# Designing an antibody Fv against a Mucilaginibacter TonB protein

The target is a TonB C-terminal domain-containing protein from Mucilaginibacter.

Target sequence: MKRIIFIIALISLYSCAFAQKKDAGTKAQPKRELPAPFKGGIDTLFQFFKDNLTVSPQIIKAKATGLAMFKLTVDSKGMITSIVVYYADDYLLTQPAIDALRRTNGKWVIPSEVSSYDFIVQFSFNYKPDTSIRPAALKAILDYYQHHSPINATDQVPLNYATLLPTIIVNYE

Starting Fv, numbered sequentially along each chain: VH: QVQLQESGPGLVKPSQTLSLTCSFSGFSLSKGEEGVGWIRQPSGKGLEWLAHIYPYDYKNYNPSLKSRLTISKDTSKNQVSLKITSVTAADTAVYFCAHFILTITGLRYWGQGTLVTVSS VL: DIQMTQSTSSLSASVGDRVTITCRASQSVNGLVNWYQQKPGKAVKLLIYYTSNLQSGVPSRFSGSGSGTDYTLTISSLQQEDFATYFCQQSFSSPWTFGQGTKLEIK

Predicted complex (target, then binder):
Amino acid sequence: MKRIIFIIALISLYSCAFAQKKDAGTKAQPKRELPAPFKGGIDTLFQFFKDNLTVSPQIIKAKATGLAMFKLTVDSKGMITSIVVYYADDYLLTQPAIDALRRTNGKWVIPSEVSSYDFIVQFSFNYKPDTSIRPAALKAILDYYQHHSPINATDQVPLNYATLLPTIIVNYE
Amino acid sequence: QVQLQESGPGLVKPSQTLSLTCSFSGFSLSKGEEGVGWIRQPSGKGLEWLAHIYPYDYKNYNPSLKSRLTISKDTSKNQVSLKITSVTAADTAVYFCAHFILTITGLRYWGQGTLVTVSS
Amino acid sequence: DIQMTQSTSSLSASVGDRVTITCRASQSVNGLVNWYQQKPGKAVKLLIYYTSNLQSGVPSRFSGSGSGTDYTLTISSLQQEDFATYFCQQSFSSPWTFGQGTKLEIK
């Protein structure tokens, strides 16, 4: 039985506060705070991925590790209209992340003044075996990095209305 | 523009292996999030997803048929192959290949289909 | 496996009519439903993904809606070229299953 251990990384370092200064041309300064991006808040979002992301047998067999980054476009009803693979250390990492992202359909919250909004969502997959086999795990991770095939999307330019979410940590054994 | 064309044997005897080829143009299996899927439609019946393949040889199979299915690609020829072993009359159908889009788990452009009849 | 049921196998309508085709999932599919159009002698094509998003090049008279287990495809003003068979598909859980189809015929 495979266990999925989520450790939430606390890297929400780059909220796009810088870009918000220019949008309030005719009204009071845009002092409105962005809504929590997920129904129920950030803790609900992390719990959702803990419950809905299943590491594939192919990932477990390969001991695949690395990042997968997506641009998620959402409408005013919280519905997904687009998912784009921005970057992945291995194509193998994209499928379970996309499956979990698609299941978030209807659960997003965007600012009320826009009809569409982008989120940058990043997953970090880490092979974390039992301590007793850690030296073999390090070798497996190094062997994996020598053979993985990175992916870059053609549409990587950041949009004016985008929020970078904290990294979703996916630890598996 | 994306185009796909199936080719197959037309008639196959029970217990033999059915081999199908999809030739496509307008996209590549060398990189990205585009793939090729196989779907079948028995006469007067609904559609059944069989398998799909992505760049870098990533594959998914319908679990109920997985033991009998093999999907493979030849990226240089823009071809995808599907094999179904130990066929029976229940495998009689029109077989389609289609342009698979990972992010919607959907089939954007389809071939015209090829009829395969399993008969003794 | 999630069953997708299109309870109406055939529907007759005239050019200009508003047509609604329904699809029911055996469990909630969280809005992950795609719609396809199949015409004799033509390639099948994707119309709508994620319940309501029009695929590029699909006329705006097509629309989709639904939630949970119940989904619909609507053609607001039927055109001659819209007589075809329509399939729903869930993309929530493998295997990604299709409805049986609804054939739209000229009245």

All structures and binding outcomes here are computed, and none has been tested experimentally.

## 1. Heavy-chain Y56→I and light-chain G31→H

Heavy-chain Y56 rests against target Y91 and S149, while light-chain G31 grazes target N105. What would happen with both swapped?

Predicted binding weakens sharply. The mutant has no reliable modelled position on the target, so lost aromatic packing and crowding by histidine are only possibilities. The starting design remains the template, the best so far.

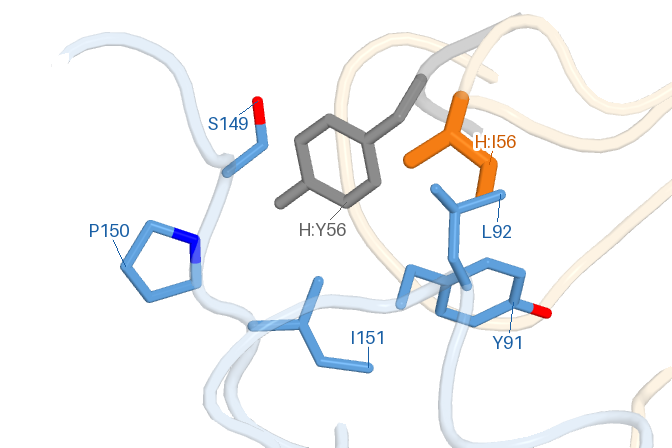
Heavy-chain Y56→I near target Y91, L92 and S149, with the old side chain gray, the new one orange and target residues blue. The close-ups each come from a single predicted structure, whose polar contacts are dashed; the text counts only contacts that most of the models share.

## 2. Light-chain N30→Q and L32→E

Light-chain N30 hydrogen-bonds to target N105 and the backbone of R103, and light-chain L32 lies against target R102, R103 and N105. Do these swaps leave affinity intact?

No, predicted affinity drops steeply, and the new contacts are uncertain. Glutamate might seem suited to nearby arginines, but leucine's packing or asparagine's shorter reach may matter more.

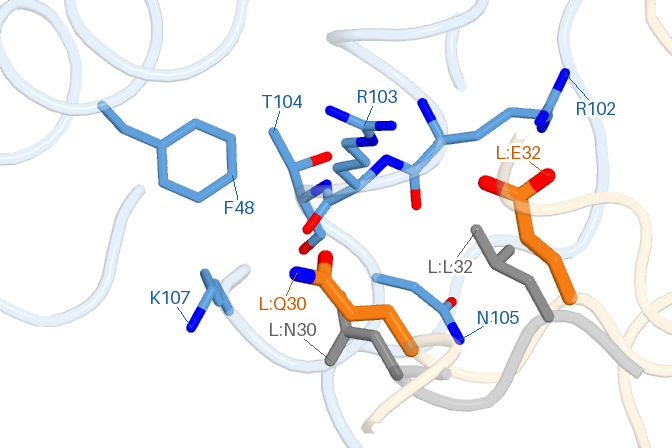
Light-chain N30→Q and L32→E overlaid on the template's pose, near target R102, R103 and N105.

## 3. Heavy-chain T103→E and light-chain S91→N

Heavy-chain T103 touches target I83, and the backbone of light-chain S91 hydrogen-bonds to target R102. How would you characterise these swaps?

They are strongly unfavourable for predicted binding. No dependable complex emerges, though placing a charge beside the target's nonpolar I83 is one plausible cost.

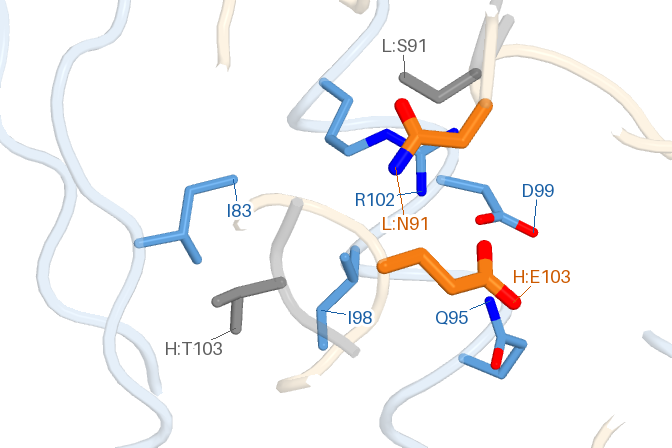
Heavy-chain T103→E and light-chain S91→N overlaid on the template's pose, near target I83 and R102.

## 4. Heavy-chain E33→V and P55→W

Heavy-chain E33 skims target I83, V85 and Y91, and heavy-chain P55 leans on that same Y91. Which way does binding move?

Far downward, in the prediction, with no clear docking arrangement. Replacing a compact, rigid proline with bulky tryptophan may distort the loop, although neither swap is tested alone.

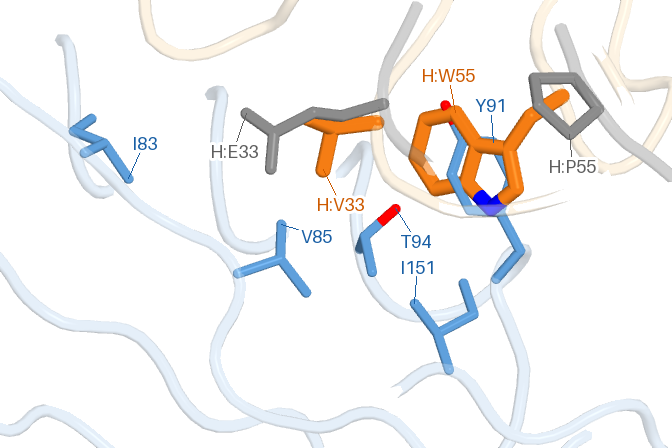
Heavy-chain E33→V and P55→W overlaid on the template's pose, near target I83, V85 and Y91.

## 5. Heavy-chain L102→I and T103→S

Heavy-chain L102 nestles among target Y91, Q95 and I98, while heavy-chain T103 meets target I83. If built, would this mutant beat the template?

Probably not; it is predicted to fall far short. Its interface is unresolved, but moving a branch and removing a methyl group could spoil a close fit.

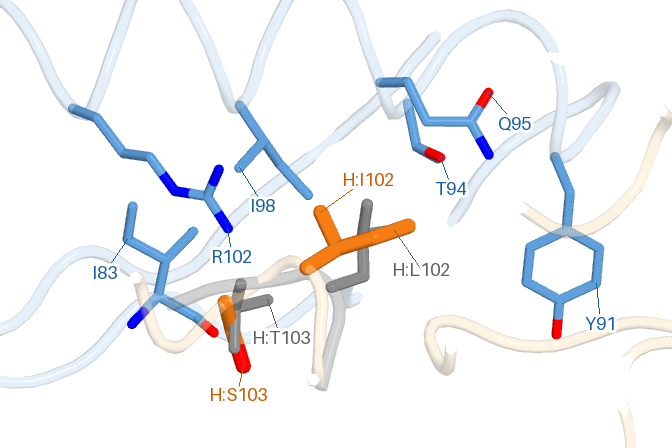
Heavy-chain L102→I and T103→S near target I83, Y91, Q95 and I98.

## 6. Heavy-chain T103→W and light-chain N30→L

Heavy-chain T103 sits against target I83, and light-chain N30 hydrogen-bonds to target R103 and N105. Suppose both become larger and more hydrophobic. What happens?

Binding is expected to weaken greatly, and the mutant cannot be placed reliably. Tryptophan may be too large, and leucine cannot supply asparagine's side-chain hydrogen bond.

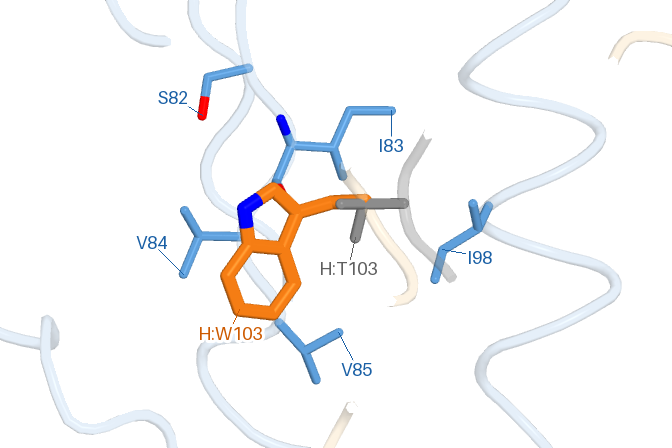
Heavy-chain T103→W overlaid on the template's pose, near target I83, V85 and I98.

## 7. Heavy-chain E33→I and light-chain N53→Y

Heavy-chain E33 brushes target I83, V85 and Y91, while light-chain N53 contacts target T81. Does affinity survive these swaps intact?

No, predicted affinity drops. With no trustworthy bound structure, contacts cannot explain the loss.

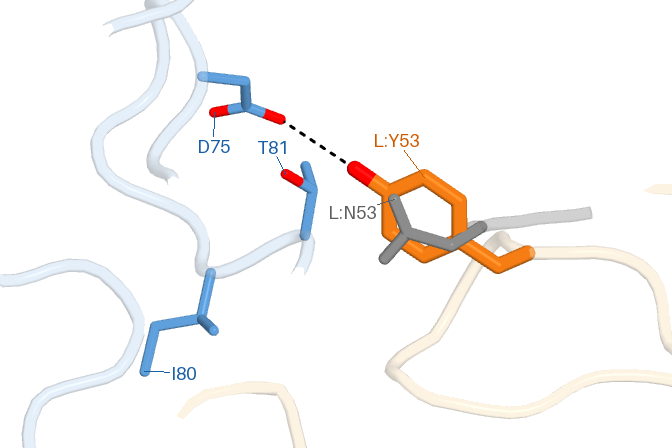
Light-chain N53→Y near target D75, I80 and T81.

## 8. Heavy-chain E33→D and light-chain N30→D

Heavy-chain E33 only just reaches target I83, V85 and Y91, while light-chain N30 hydrogen-bonds to the backbone of target R103. What effect does aspartate have at both positions?

Predicted binding suffers badly, leaving the contacts uncertain. Asparagine can donate a hydrogen bond to a backbone carbonyl and aspartate cannot, which may contribute.

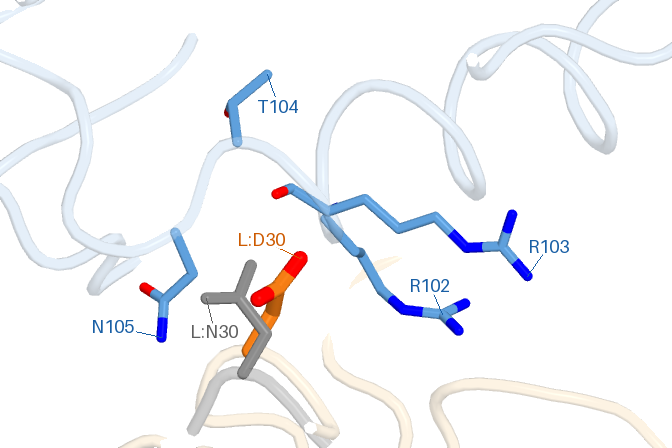
Light-chain N30→D overlaid on the template's pose, near target R103 and N105.

## 9. Heavy-chain E33→V and T105→E

Heavy-chain E33 lightly touches target I83, V85 and Y91. Heavy-chain T105 lies against target R102 and hydrogen-bonds to it. In which direction do these swaps move binding?

Predicted binding stays about flat, so the template is kept. Heavy-chain V33 only grazes target V85 and Y91. Heavy-chain E105 still lies against target R102 but hydrogen-bonds to Q95 instead, perhaps an even trade.

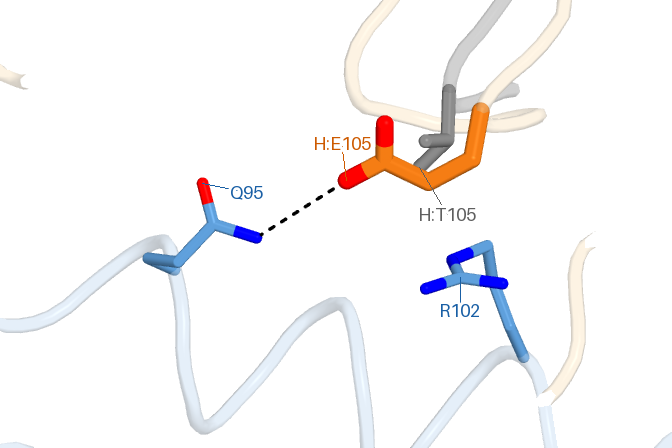
Heavy-chain T105→E near target Q95 and R102.

## 10. Heavy-chain E33→L and light-chain L32→I

Heavy-chain E33 skirts target I83, V85 and Y91, and light-chain L32 presses against target R102, R103 and N105. Would this mutant outdo the template?

Probably not; its computed binding is far poorer, with no credible placement. Both mutants that alter light-chain L32 have fared badly, hinting that leucine's shape matters, though each carries another swap.

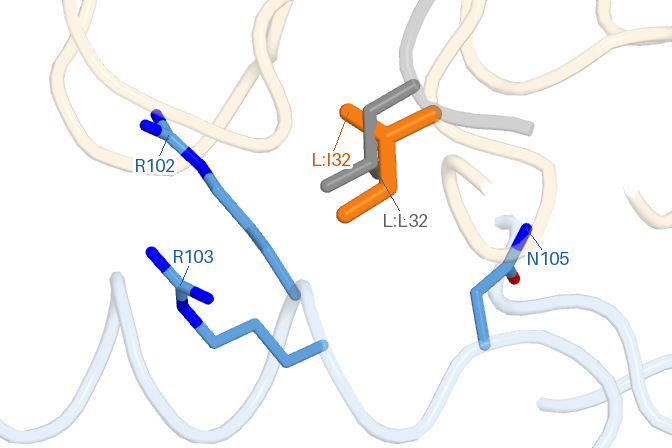
Light-chain L32→I near target R102, R103 and N105.

## 11. Heavy-chain G32→A and T105→L

Heavy-chain G32 makes glancing contact with target Y91, and heavy-chain T105 hydrogen-bonds to target R102. What would follow from swapping both?

Predicted binding becomes much weaker, and no convincing interface is modelled. The first loop may need glycine's backbone freedom, or leucine may suit the polar surroundings of target R102 poorly.

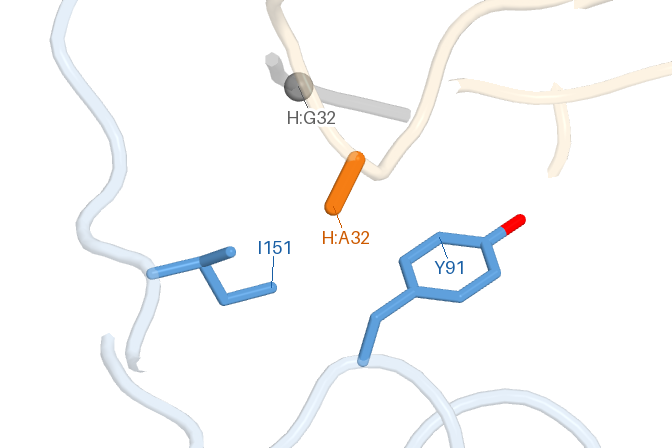
Heavy-chain G32→A near target Y91 and I151.

## 12. Heavy-chain E33→L and light-chain N53→R

Heavy-chain E33 hardly engages target I83, V85 and Y91, while light-chain N53 rests on target T81. Do these swaps leave affinity unchanged?

No, predicted affinity increases, and this mutant becomes the template. Heavy-chain L33 settles against target V85 and Y91, and light-chain R53 keeps the contact with target T81, although light-chain Y50 loses its packing against target R102.

Leucine plausibly suits this hydrophobic patch better than glutamate. It also appeared in mutant 10, however, so the accompanying swap matters.

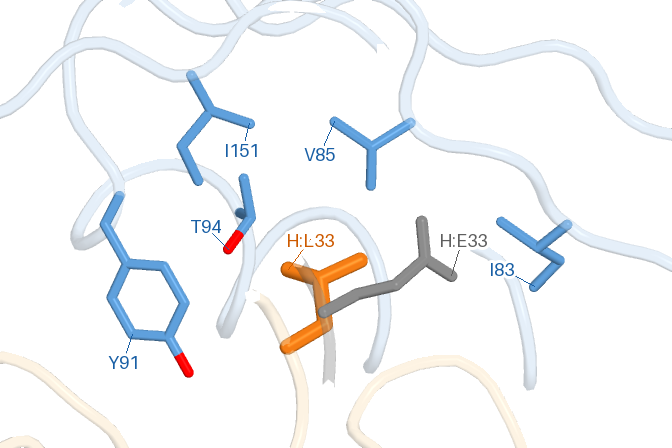
Heavy-chain E33→L near target I83, V85 and Y91.

## 13. Heavy-chain Y54→F and light-chain S91→D

In the new template, heavy-chain Y54 only brushes target Q95, and light-chain S91 only brushes target R102. How would you judge these swaps?

They are favourable: predicted binding improves, and both enter the template. Light-chain D91 forms a salt bridge and a backbone hydrogen bond with target R102, while heavy-chain F54 remains marginal.

Nearby, the backbone of heavy-chain P55 gains a hydrogen bond to target Q95, and heavy-chain Y58 reaches target P96 and D99, although heavy-chain Y56 loses target S149. Charge pairing, a resettled loop or both could explain the gain.

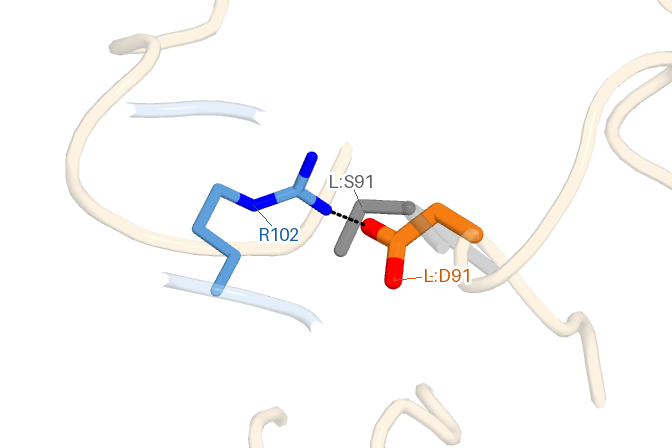
Light-chain S91→D beside target R102.

## 14. Heavy-chain D57→L and light-chain R53→K

Heavy-chain D57 touches target Q58 and bonds to it through its own backbone. Light-chain R53 now forms a salt bridge with target D75, hydrogen-bonds to the backbone of I80 and contacts T81. Which way do these swaps push binding?

Downward, by prediction, so neither is kept. Light-chain K53 retains only target T81, and heavy-chain L57 only its backbone bond. Heavy-chain Y58 also loses target P96 and D99. Lysine preserves the charge, but arginine's broad guanidinium group may be needed to reach several partners at once.

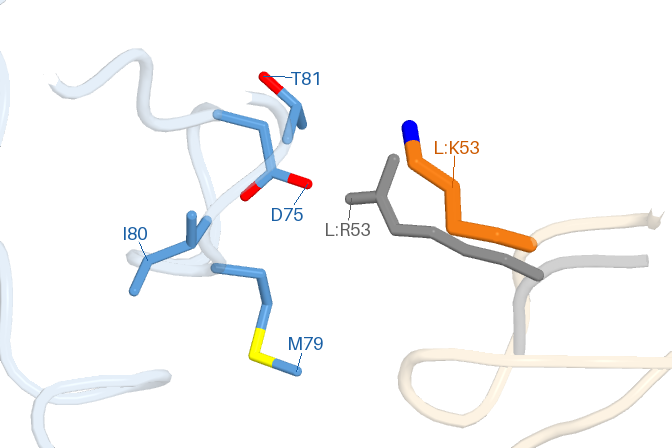
Light-chain R53→K near target D75, I80 and T81.

## 15. Heavy-chain L33→V and P55→A

Heavy-chain L33 now lies against target Y91 and I98, and the backbone of heavy-chain P55 hydrogen-bonds to target Q95. Would these smaller residues beat the template?

Probably not; predicted binding falls short. Heavy-chain V33 merely grazes target I98, heavy-chain A55 loses the hydrogen bond, and heavy-chain Y58 loses target S56, P96 and D99. Valine may be too short, and proline may hold its loop in a useful shape.

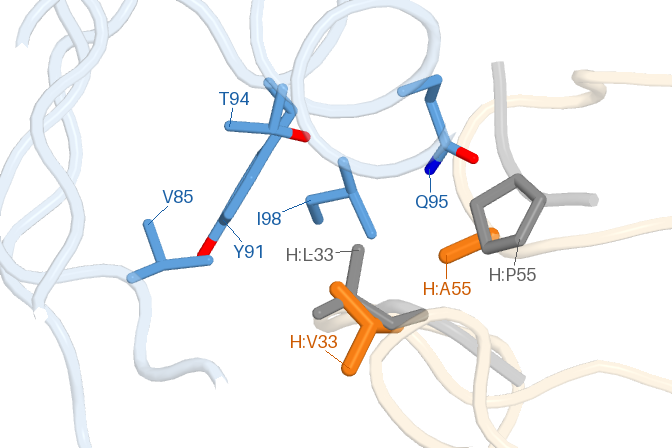
Heavy-chain L33→V and P55→A near target Y91, Q95 and I98.

## 16. Light-chain D91→S and S94→Y

Light-chain D91 holds target R102 through a salt bridge and a backbone hydrogen bond, while light-chain S94 has no consistent target contact. Suppose both are swapped. What happens?

Binding is predicted to improve, making this the template. Light-chain Y94 packs against target D99 and hydrogen-bonds to it, while light-chain S91 keeps only the backbone bond. Heavy-chain L102 and T105 gain packing against target D99 and R102 respectively, as light-chain L32 loses target R102.

Tyrosine's long reach and hydroxyl probably help offset the lost salt bridge, which appears dispensable here.

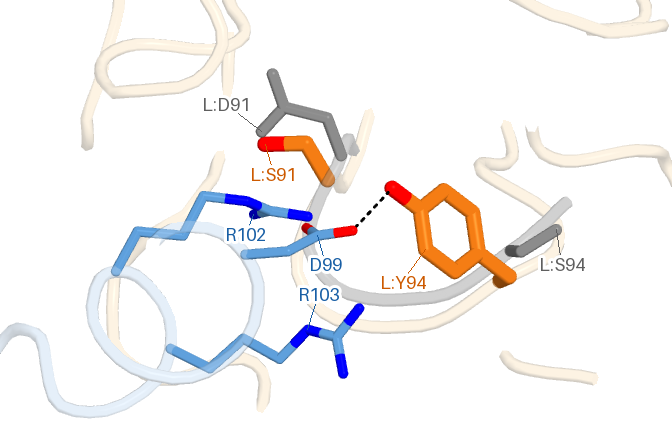
Light-chain D91→S and S94→Y near target D99, R102 and R103.

## 17. Heavy-chain D57→N and light-chain Y50→F

The backbone of heavy-chain D57 hydrogen-bonds to target Q58, and light-chain Y50 skims target M79, I80, R102 and N105. Do these swaps preserve affinity?

Yes, predicted affinity is about the same, and the template stays. Heavy-chain N57 keeps the bond and adds packing against target Q58, while light-chain F50 remains peripheral. Neither the removed charge nor the hydroxyl seems to contribute much.

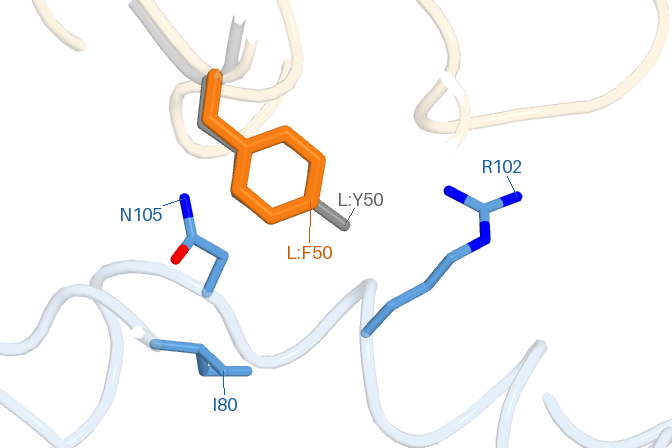
Light-chain Y50→F near target I80, R102 and N105.

## What this target wants from a binder

Mutant 16 is the overall best, with a confidently modelled interface and far better predicted binding than the start. It carries heavy-chain E33→L and Y54→F, and light-chain N53→R and S94→Y.

Final sequence: VH: QVQLQESGPGLVKPSQTLSLTCSFSGFSLSKGLEGVGWIRQPSGKGLEWLAHIFPYDYKNYNPSLKSRLTISKDTSKNQVSLKITSVTAADTAVYFCAHFILTITGLRYWGQGTLVTVSS VL: DIQMTQSTSSLSASVGDRVTITCRASQSVNGLVNWYQQKPGKAVKLLIYYTSRLQSGVPSRFSGSGSGTDYTLTISSLQQEDFATYFCQQSFSYPWTFGQGTKLEIK

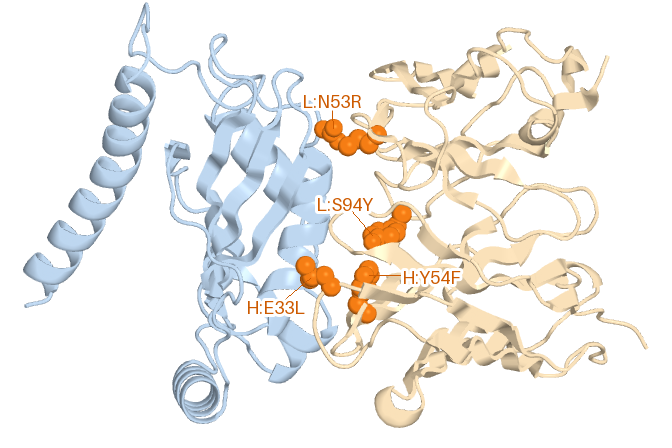
The final complex, with the target pale blue, the binder pale orange and side chains that differ from the start as orange spheres.

The predictions favour hydrophobic packing around target I83, Y91, L92 and I98, supplied by heavy-chain L33, Y56, L102 and T103. They also favour tyrosines at heavy-chain 58 and light-chain 94, which hydrogen-bond to target D99, and arginine at light-chain 53, which pairs with target D75.

Target R102, R103 and N105 are held by light-chain N30, L32, S91 and F92 and heavy-chain T105, with no apparent need for a salt bridge. Many modelled bonds use the binder's backbone, including those from heavy-chain G32, P55 and D57, so loop shape probably matters throughout.

Because the swaps come in pairs, individual warnings are tentative. Still, the predictions argue against replacing light-chain N30 or L32, disturbing heavy-chain P55 or T103, shortening heavy-chain L33, or assuming that lysine can stand in for light-chain R53.